Design review of a nanobody against a winged helix-turn-helix regulator

The starting design is a 118-residue nanobody modelled against a winged helix-turn-helix transcriptional regulator from Bacillota, where it sits across a loop and the neighbouring strands and helices.

Starting design: EVQLVESGGGLVQPGGSLRLSCAASGYTFNGRAMGWYRQAPGKGREFVAAILGADDGKYADSVKGRFTISRDNSKNTVYLQMNSLRAEDTAVYYCAAARRRGSEPEYWGQGTQVTVSS

Target, possibly one domain of the full protein: MLKIKCPVGITQNIIAGKWKLVIIWTLKDGVLRFNELLRALPEIRQGYLTQQLRELERDGLVHREVYREVPPKVEYSLTDMGHKFLKVMDKMFE

The two are predicted to dock like this:
């Protein structure tokens, strides 16, 4: 799959997309906090997870919610578009 | 603060239909597993239906084919369409929200009464 012999630039994009796909799949059953995502994905660096989540939020696939408390609680979940994307993923990998 | 308010309950004859609504306020509950539970007199609270994405509904066996759960994120509302109602459907129906599918709900509504009687 990731070794489908694409040009280097395409291979890099597939690898970057891999983490986005994995994050979306990890959120399939509901809300997780940042540290819960990090524990579920032990191979991702914390700064990279932050970057990927920002991009997923910008692209409308992930929702980020901040609760006013001390310390602040931050939660991540799939948007409706994120859930629709997940269903497409599930059908592709059946 | 998250608040869940049910409406649409009432008295209906067997074979009839009702549509329950659950409006959320305080913030959007995108990402929560939204559901309906019911409690008949003298019995424990039981699962009825749940939805996570817009078209990802799951149902208790006793209501499959008769009840349909849906949600409208633009209105921050979850619905339960109840068709072919039976006397054993008589209960207080509660809207609920859970962080994750399969986990205990963290938010509950006050409930709405559904009574199925001749």

Residues are numbered sequentially along each chain, not by an antibody scheme. In CDR3, R99, R100 and R101 follow the target's D29 to L32 loop, making backbone hydrogen bonds and salt bridges to target D29 and E36. In CDR1, N30 and R32 reach strand residues S77, Y67 and E75 of the target. L52 of CDR2 rests against target D29 and H83, and framework N73 hydrogen-bonds to target D80. Nothing here is measured: the structures are predicted, and each outcome is judged by the prediction model's interface score.

The first design, N30→I/G53→N, is level with the start by the score. In CDR1, I30 trades a backbone hydrogen bond to target S77 for packing against target H63, while N53 in CDR2 hydrogen-bonds to target H83. The substitutions may be neutral or may cancel, and the pair is not kept.

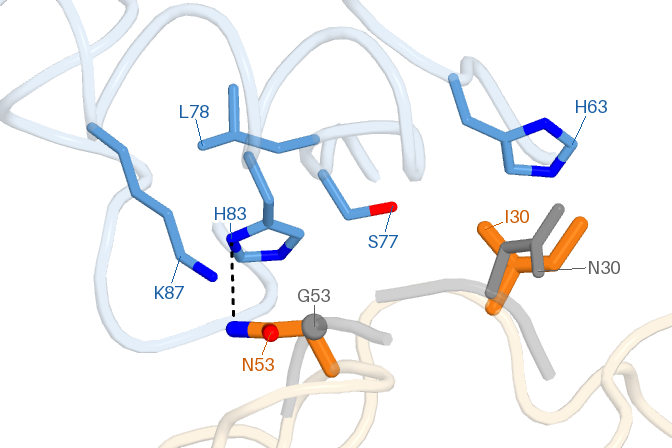
N30→I/G53→N near target H63, S77 and H83, with old side chains gray, new ones orange and target residues blue. Each close-up shows one of several predicted models, with close polar atoms joined by dashes; the text goes by what most predictions agree on, which may be fewer bonds.

G31→I in CDR1 is far inferior to the start by the score. The glycine only grazes target G30, V31, S77 and L78, and with isoleucine the nanobody cannot be placed reliably. There may be too little room here for a branched side chain.

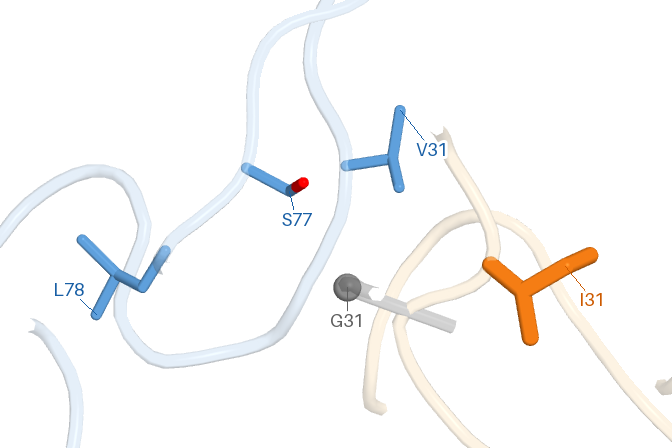
G31→I laid onto the earlier design's pose, beside target V31, S77 and L78.

With R100→T in CDR3, the design is inferior by the score. Arginine lies against target D29, G30 and L32 and hydrogen-bonds to the G30 backbone. Threonine keeps only the packing on D29 and G30, which suggests it is too short to span this loop.

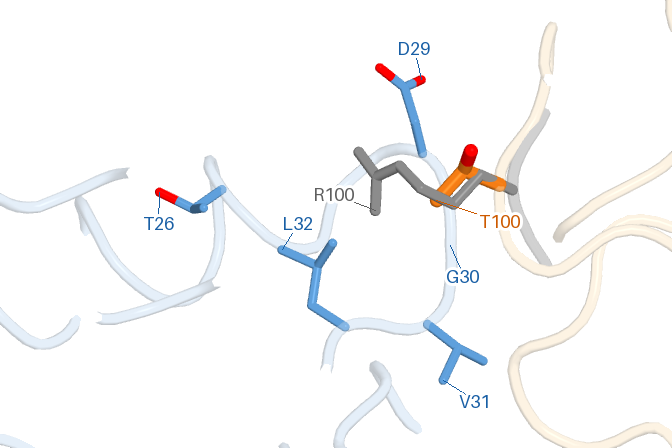
R100→T beside target D29, G30 and L32.

The pair G31→A/R99→N also scores as inferior to the start. Binder N99 keeps the main-chain pairing with target V31 but loses the salt bridge to target E36, while A31 makes only glancing contact. Binder R32 and L52 lose some packing too. The missing charge is a plausible cause, but the two effects cannot be separated.

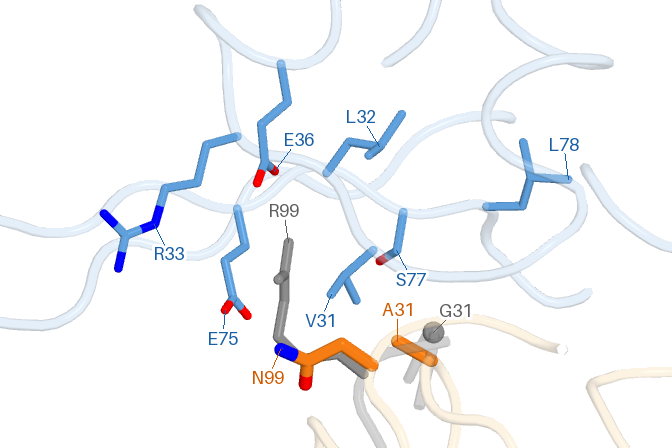
G31→A/R99→N among target V31, E36, E75 and S77.

T28→S/N30→I, both in CDR1, is superior by the score and becomes the best design so far. Where threonine only brushes target E65, S28 lies against E65 and Y67 and makes a backbone hydrogen bond to Y67. Binder I30 again exchanges target S77 for H63, and binder Y27 gains a hydrogen bond to target K73. CDR1 seems to settle more closely on the strands, though neither substitution is tested alone.

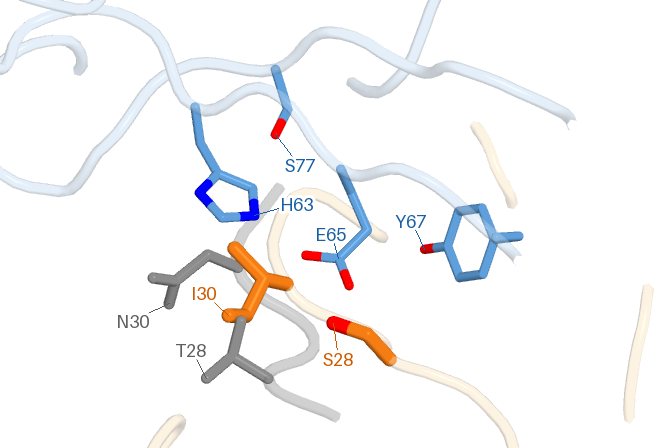
T28→S/N30→I against target H63, E65, Y67 and S77.

On that background, R99→T is inferior by the score. Like asparagine, threonine preserves the main-chain pairing with target V31 and gives up the salt bridge to target E36. Binder Y27 also loses its contacts with target Y67 and K73. Both results fit a need for a long, positive side chain at position 99.

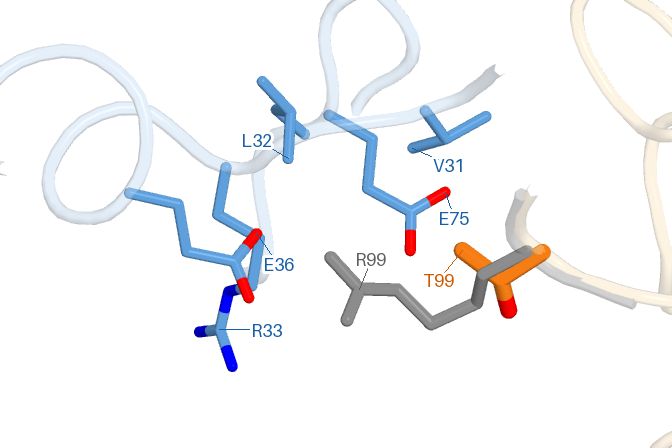
R99→T near target V31, R33, E36 and E75.

G31→Y/L52→Y scores as far inferior to the best design so far. Binder Y31 reaches target H63 and S77 to T79, and Y52 hydrogen-bonds to the target backbone at L27, K28 and G30. However, binder Y27 and S28 lose their hydrogen bonds to the strands. The rings may gain their contacts by displacing CDR1, and either could be responsible.

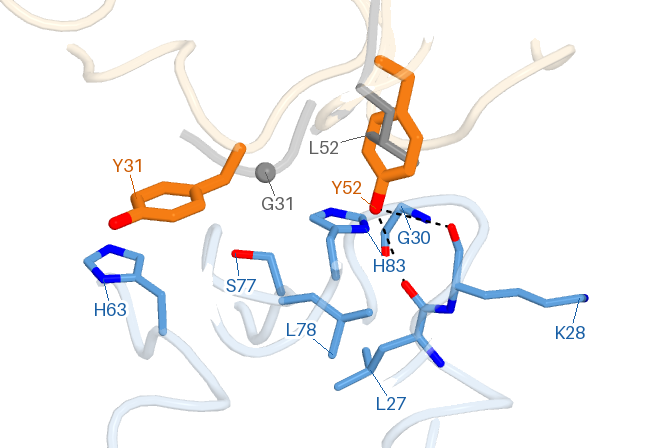
G31→Y/L52→Y with target K28, G30, H63, S77 and H83.

G53→Y in CDR2 leaves the score about unchanged and is not carried forward. The glycine scarcely meets target D80 and H83, whereas tyrosine lies along the target helix at H83 and K87. Binder A54 gains a hydrogen bond while Y27 and R99 each give one up, so gains and losses may balance.

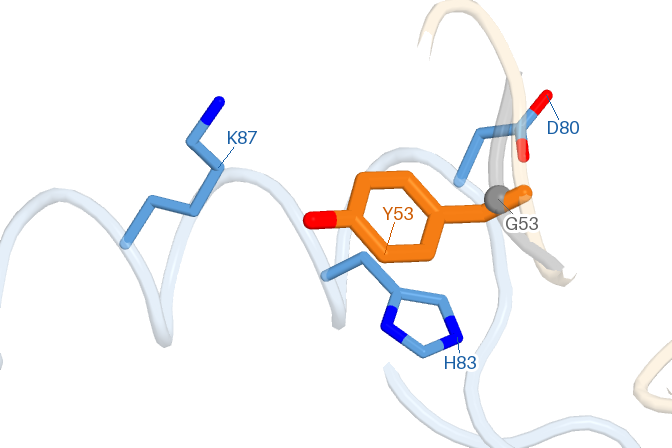
G53→Y beside target D80, H83 and K87.

By the score, R100→Y is far inferior. Tyrosine covers target D29, G30 and L32 just as arginine does, so the local contacts do not explain the drop. Farther away, binder Y27 loses target Y67 and K73. Together with the threonine result, this suggests that arginine's flexible reach or charge suits the loop.

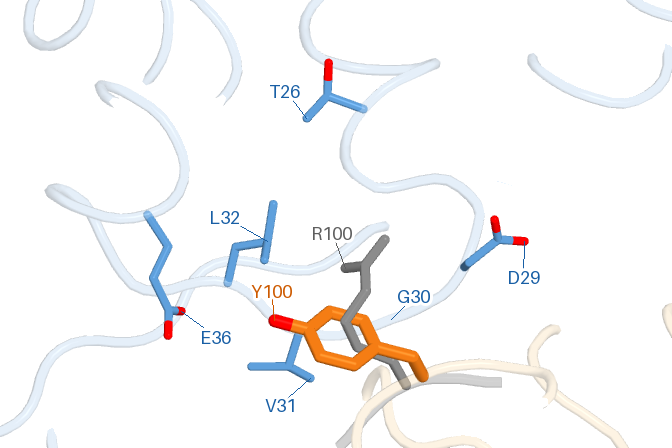
R100→Y near target T26, D29, G30 and L32.

Y27→R in CDR1 is comparable by the score to the best design so far, so tyrosine stays. Arginine still rests on target Y67 and replaces the hydrogen bond to K73 with one to Y67 and a salt bridge to target E75. Binder S28 loses contacts with target E65 and Y67, perhaps offsetting the gain.

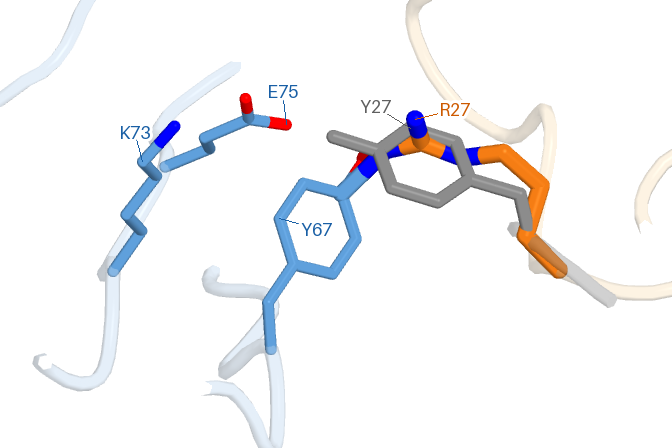
Y27→R with target Y67, K73 and E75.

G31→S gives a design that is far inferior by the score. Serine, like glycine, only skims target V31 and S77, yet binder Y27 loses its bond to target K73, and S28 loses contacts with target E65 and Y67. Since even this small side chain is costly, CDR1 may depend on a close approach or backbone shape that glycine allows.

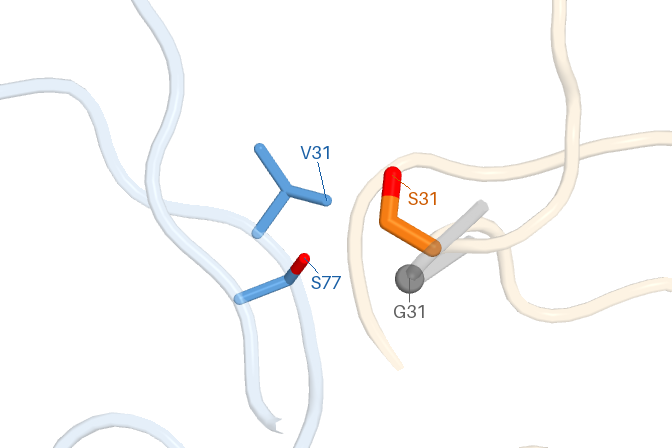
G31→S beside target V31 and S77.

R32→Y in CDR1 is superior by the score and is carried forward. Arginine forms a salt bridge with target E75 but sits near the positive target K73. Tyrosine keeps the packing on target V31 and both touches and hydrogen-bonds to E75. Binder R99 now forms a salt bridge to E75, although it also lies near the positive target R33. The likely benefit is relief of the repulsion at K73 while E75 keeps a charged partner.

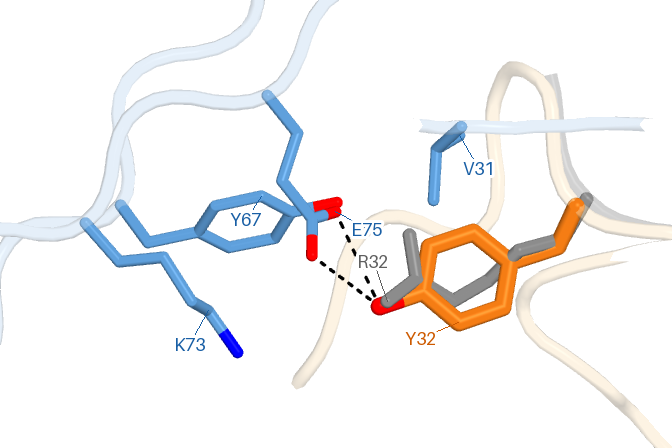
R32→Y among target V31, Y67, K73 and E75.

Against this new best design so far, L52→M in CDR2 scores as far inferior. Both side chains lie against target D29, G30 and H83, so the contacts offer no explanation. Leucine's branched, less flexible shape may simply fit better.

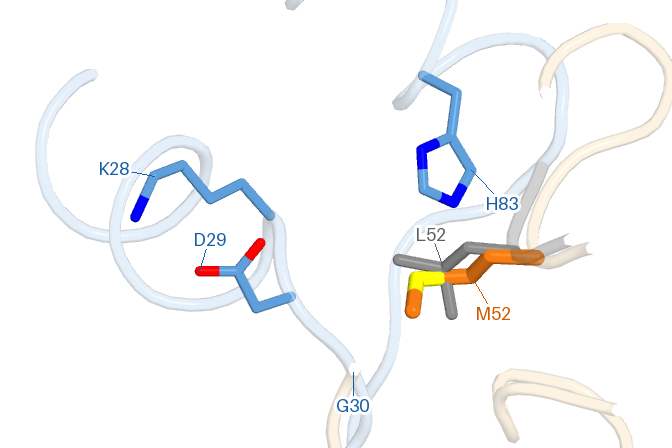
L52→M with target D29, G30 and H83.

S103→E in CDR3 makes no appreciable difference to the score and is not kept. Neither serine nor glutamate contacts the target consistently, as expected of a position outside the interface.

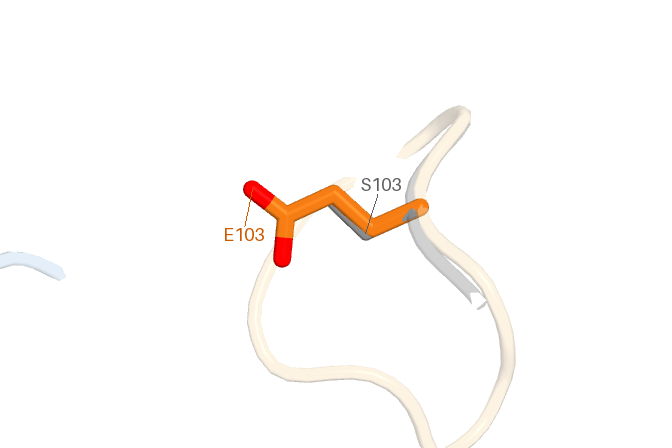
S103→E, with no target residue close enough to be drawn.

G53→Y, now made on the design carrying Y32, is far inferior by the score. The ring meets target H83 but this time not K87. Binder Y27 and S28 lose hydrogen bonds to target K73 and E65, and Y32 loses its packing on target E75. The same substitution is neutral on the earlier background, so its cost appears to depend on how CDR1 is seated.

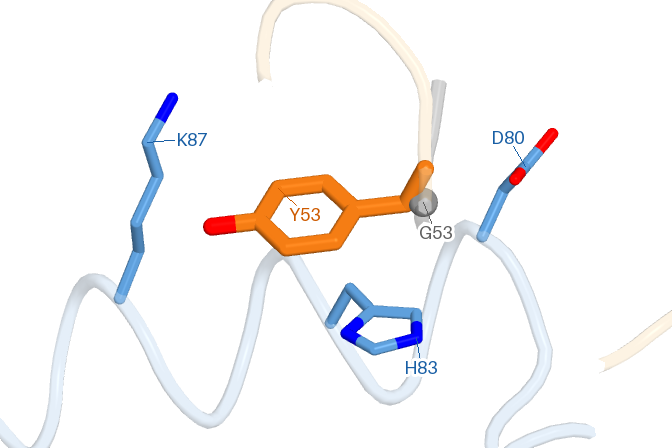
G53→Y near target D80, H83 and K87.

A33→P in CDR1 is superior by the score and is kept. Alanine has no lasting contact with the target, and proline only brushes target D29 and G30, so direct contact explains little. Proline restricts the backbone and may hold the neighbouring Y32 in a useful position.

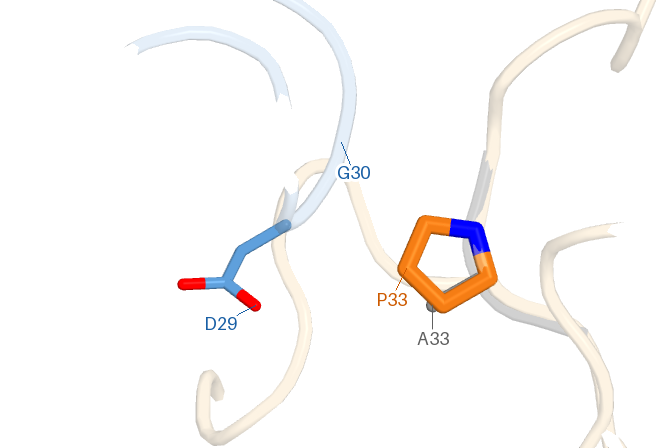
A33→P beside target D29 and G30.

The best design overall carries T28→S/N30→I/R32→Y/A33→P. It is far superior to the start by the score, and its interface is predicted with confidence.

Final design: EVQLVESGGGLVQPGGSLRLSCAASGYSFIGYPMGWYRQAPGKGREFVAAILGADDGKYADSVKGRFTISRDNSKNTVYLQMNSLRAEDTAVYYCAAARRRGSEPEYWGQGTQVTVSS

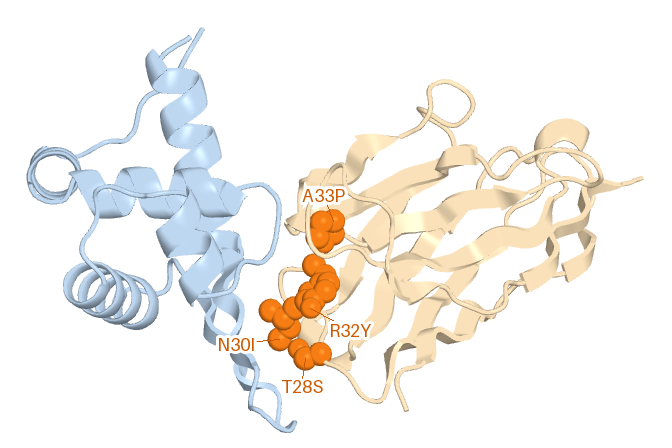
The final complex, with the target pale blue, the binder pale orange and side chains that differ from the start as orange spheres.

The predictions favor a binder that holds the target's D29 to L32 loop and the adjacent strands together. On the loop, they favor arginines in CDR3. Binder R99 pairs with the backbone of target V31 and bridges to E36 and E75, while R100 lies against target D29 and L32 and hydrogen-bonds to the backbone at T26 and G30. Binder R101, never varied here, forms a salt bridge with target D29.

On the strands, the predictions favor uncharged CDR1 side chains that pack or hydrogen-bond: Y27 at target Y67 and K73, small polar S28 at target E65 and Y67, hydrophobic I30 at target H63, and aromatic Y32 at target V31 and E75, followed by proline at 33. Arginine is tolerated at 27. In CDR2, leucine is preferred at 52, against target D29 and H83.

The changes to avoid in the binder are replacing G31, exchanging R99 or R100 for neutral residues, putting methionine at 52, and adding tyrosine at 53 once Y32 is present. Extra contacts are not predicted to improve binding when they cost CDR1 its hold on the strands.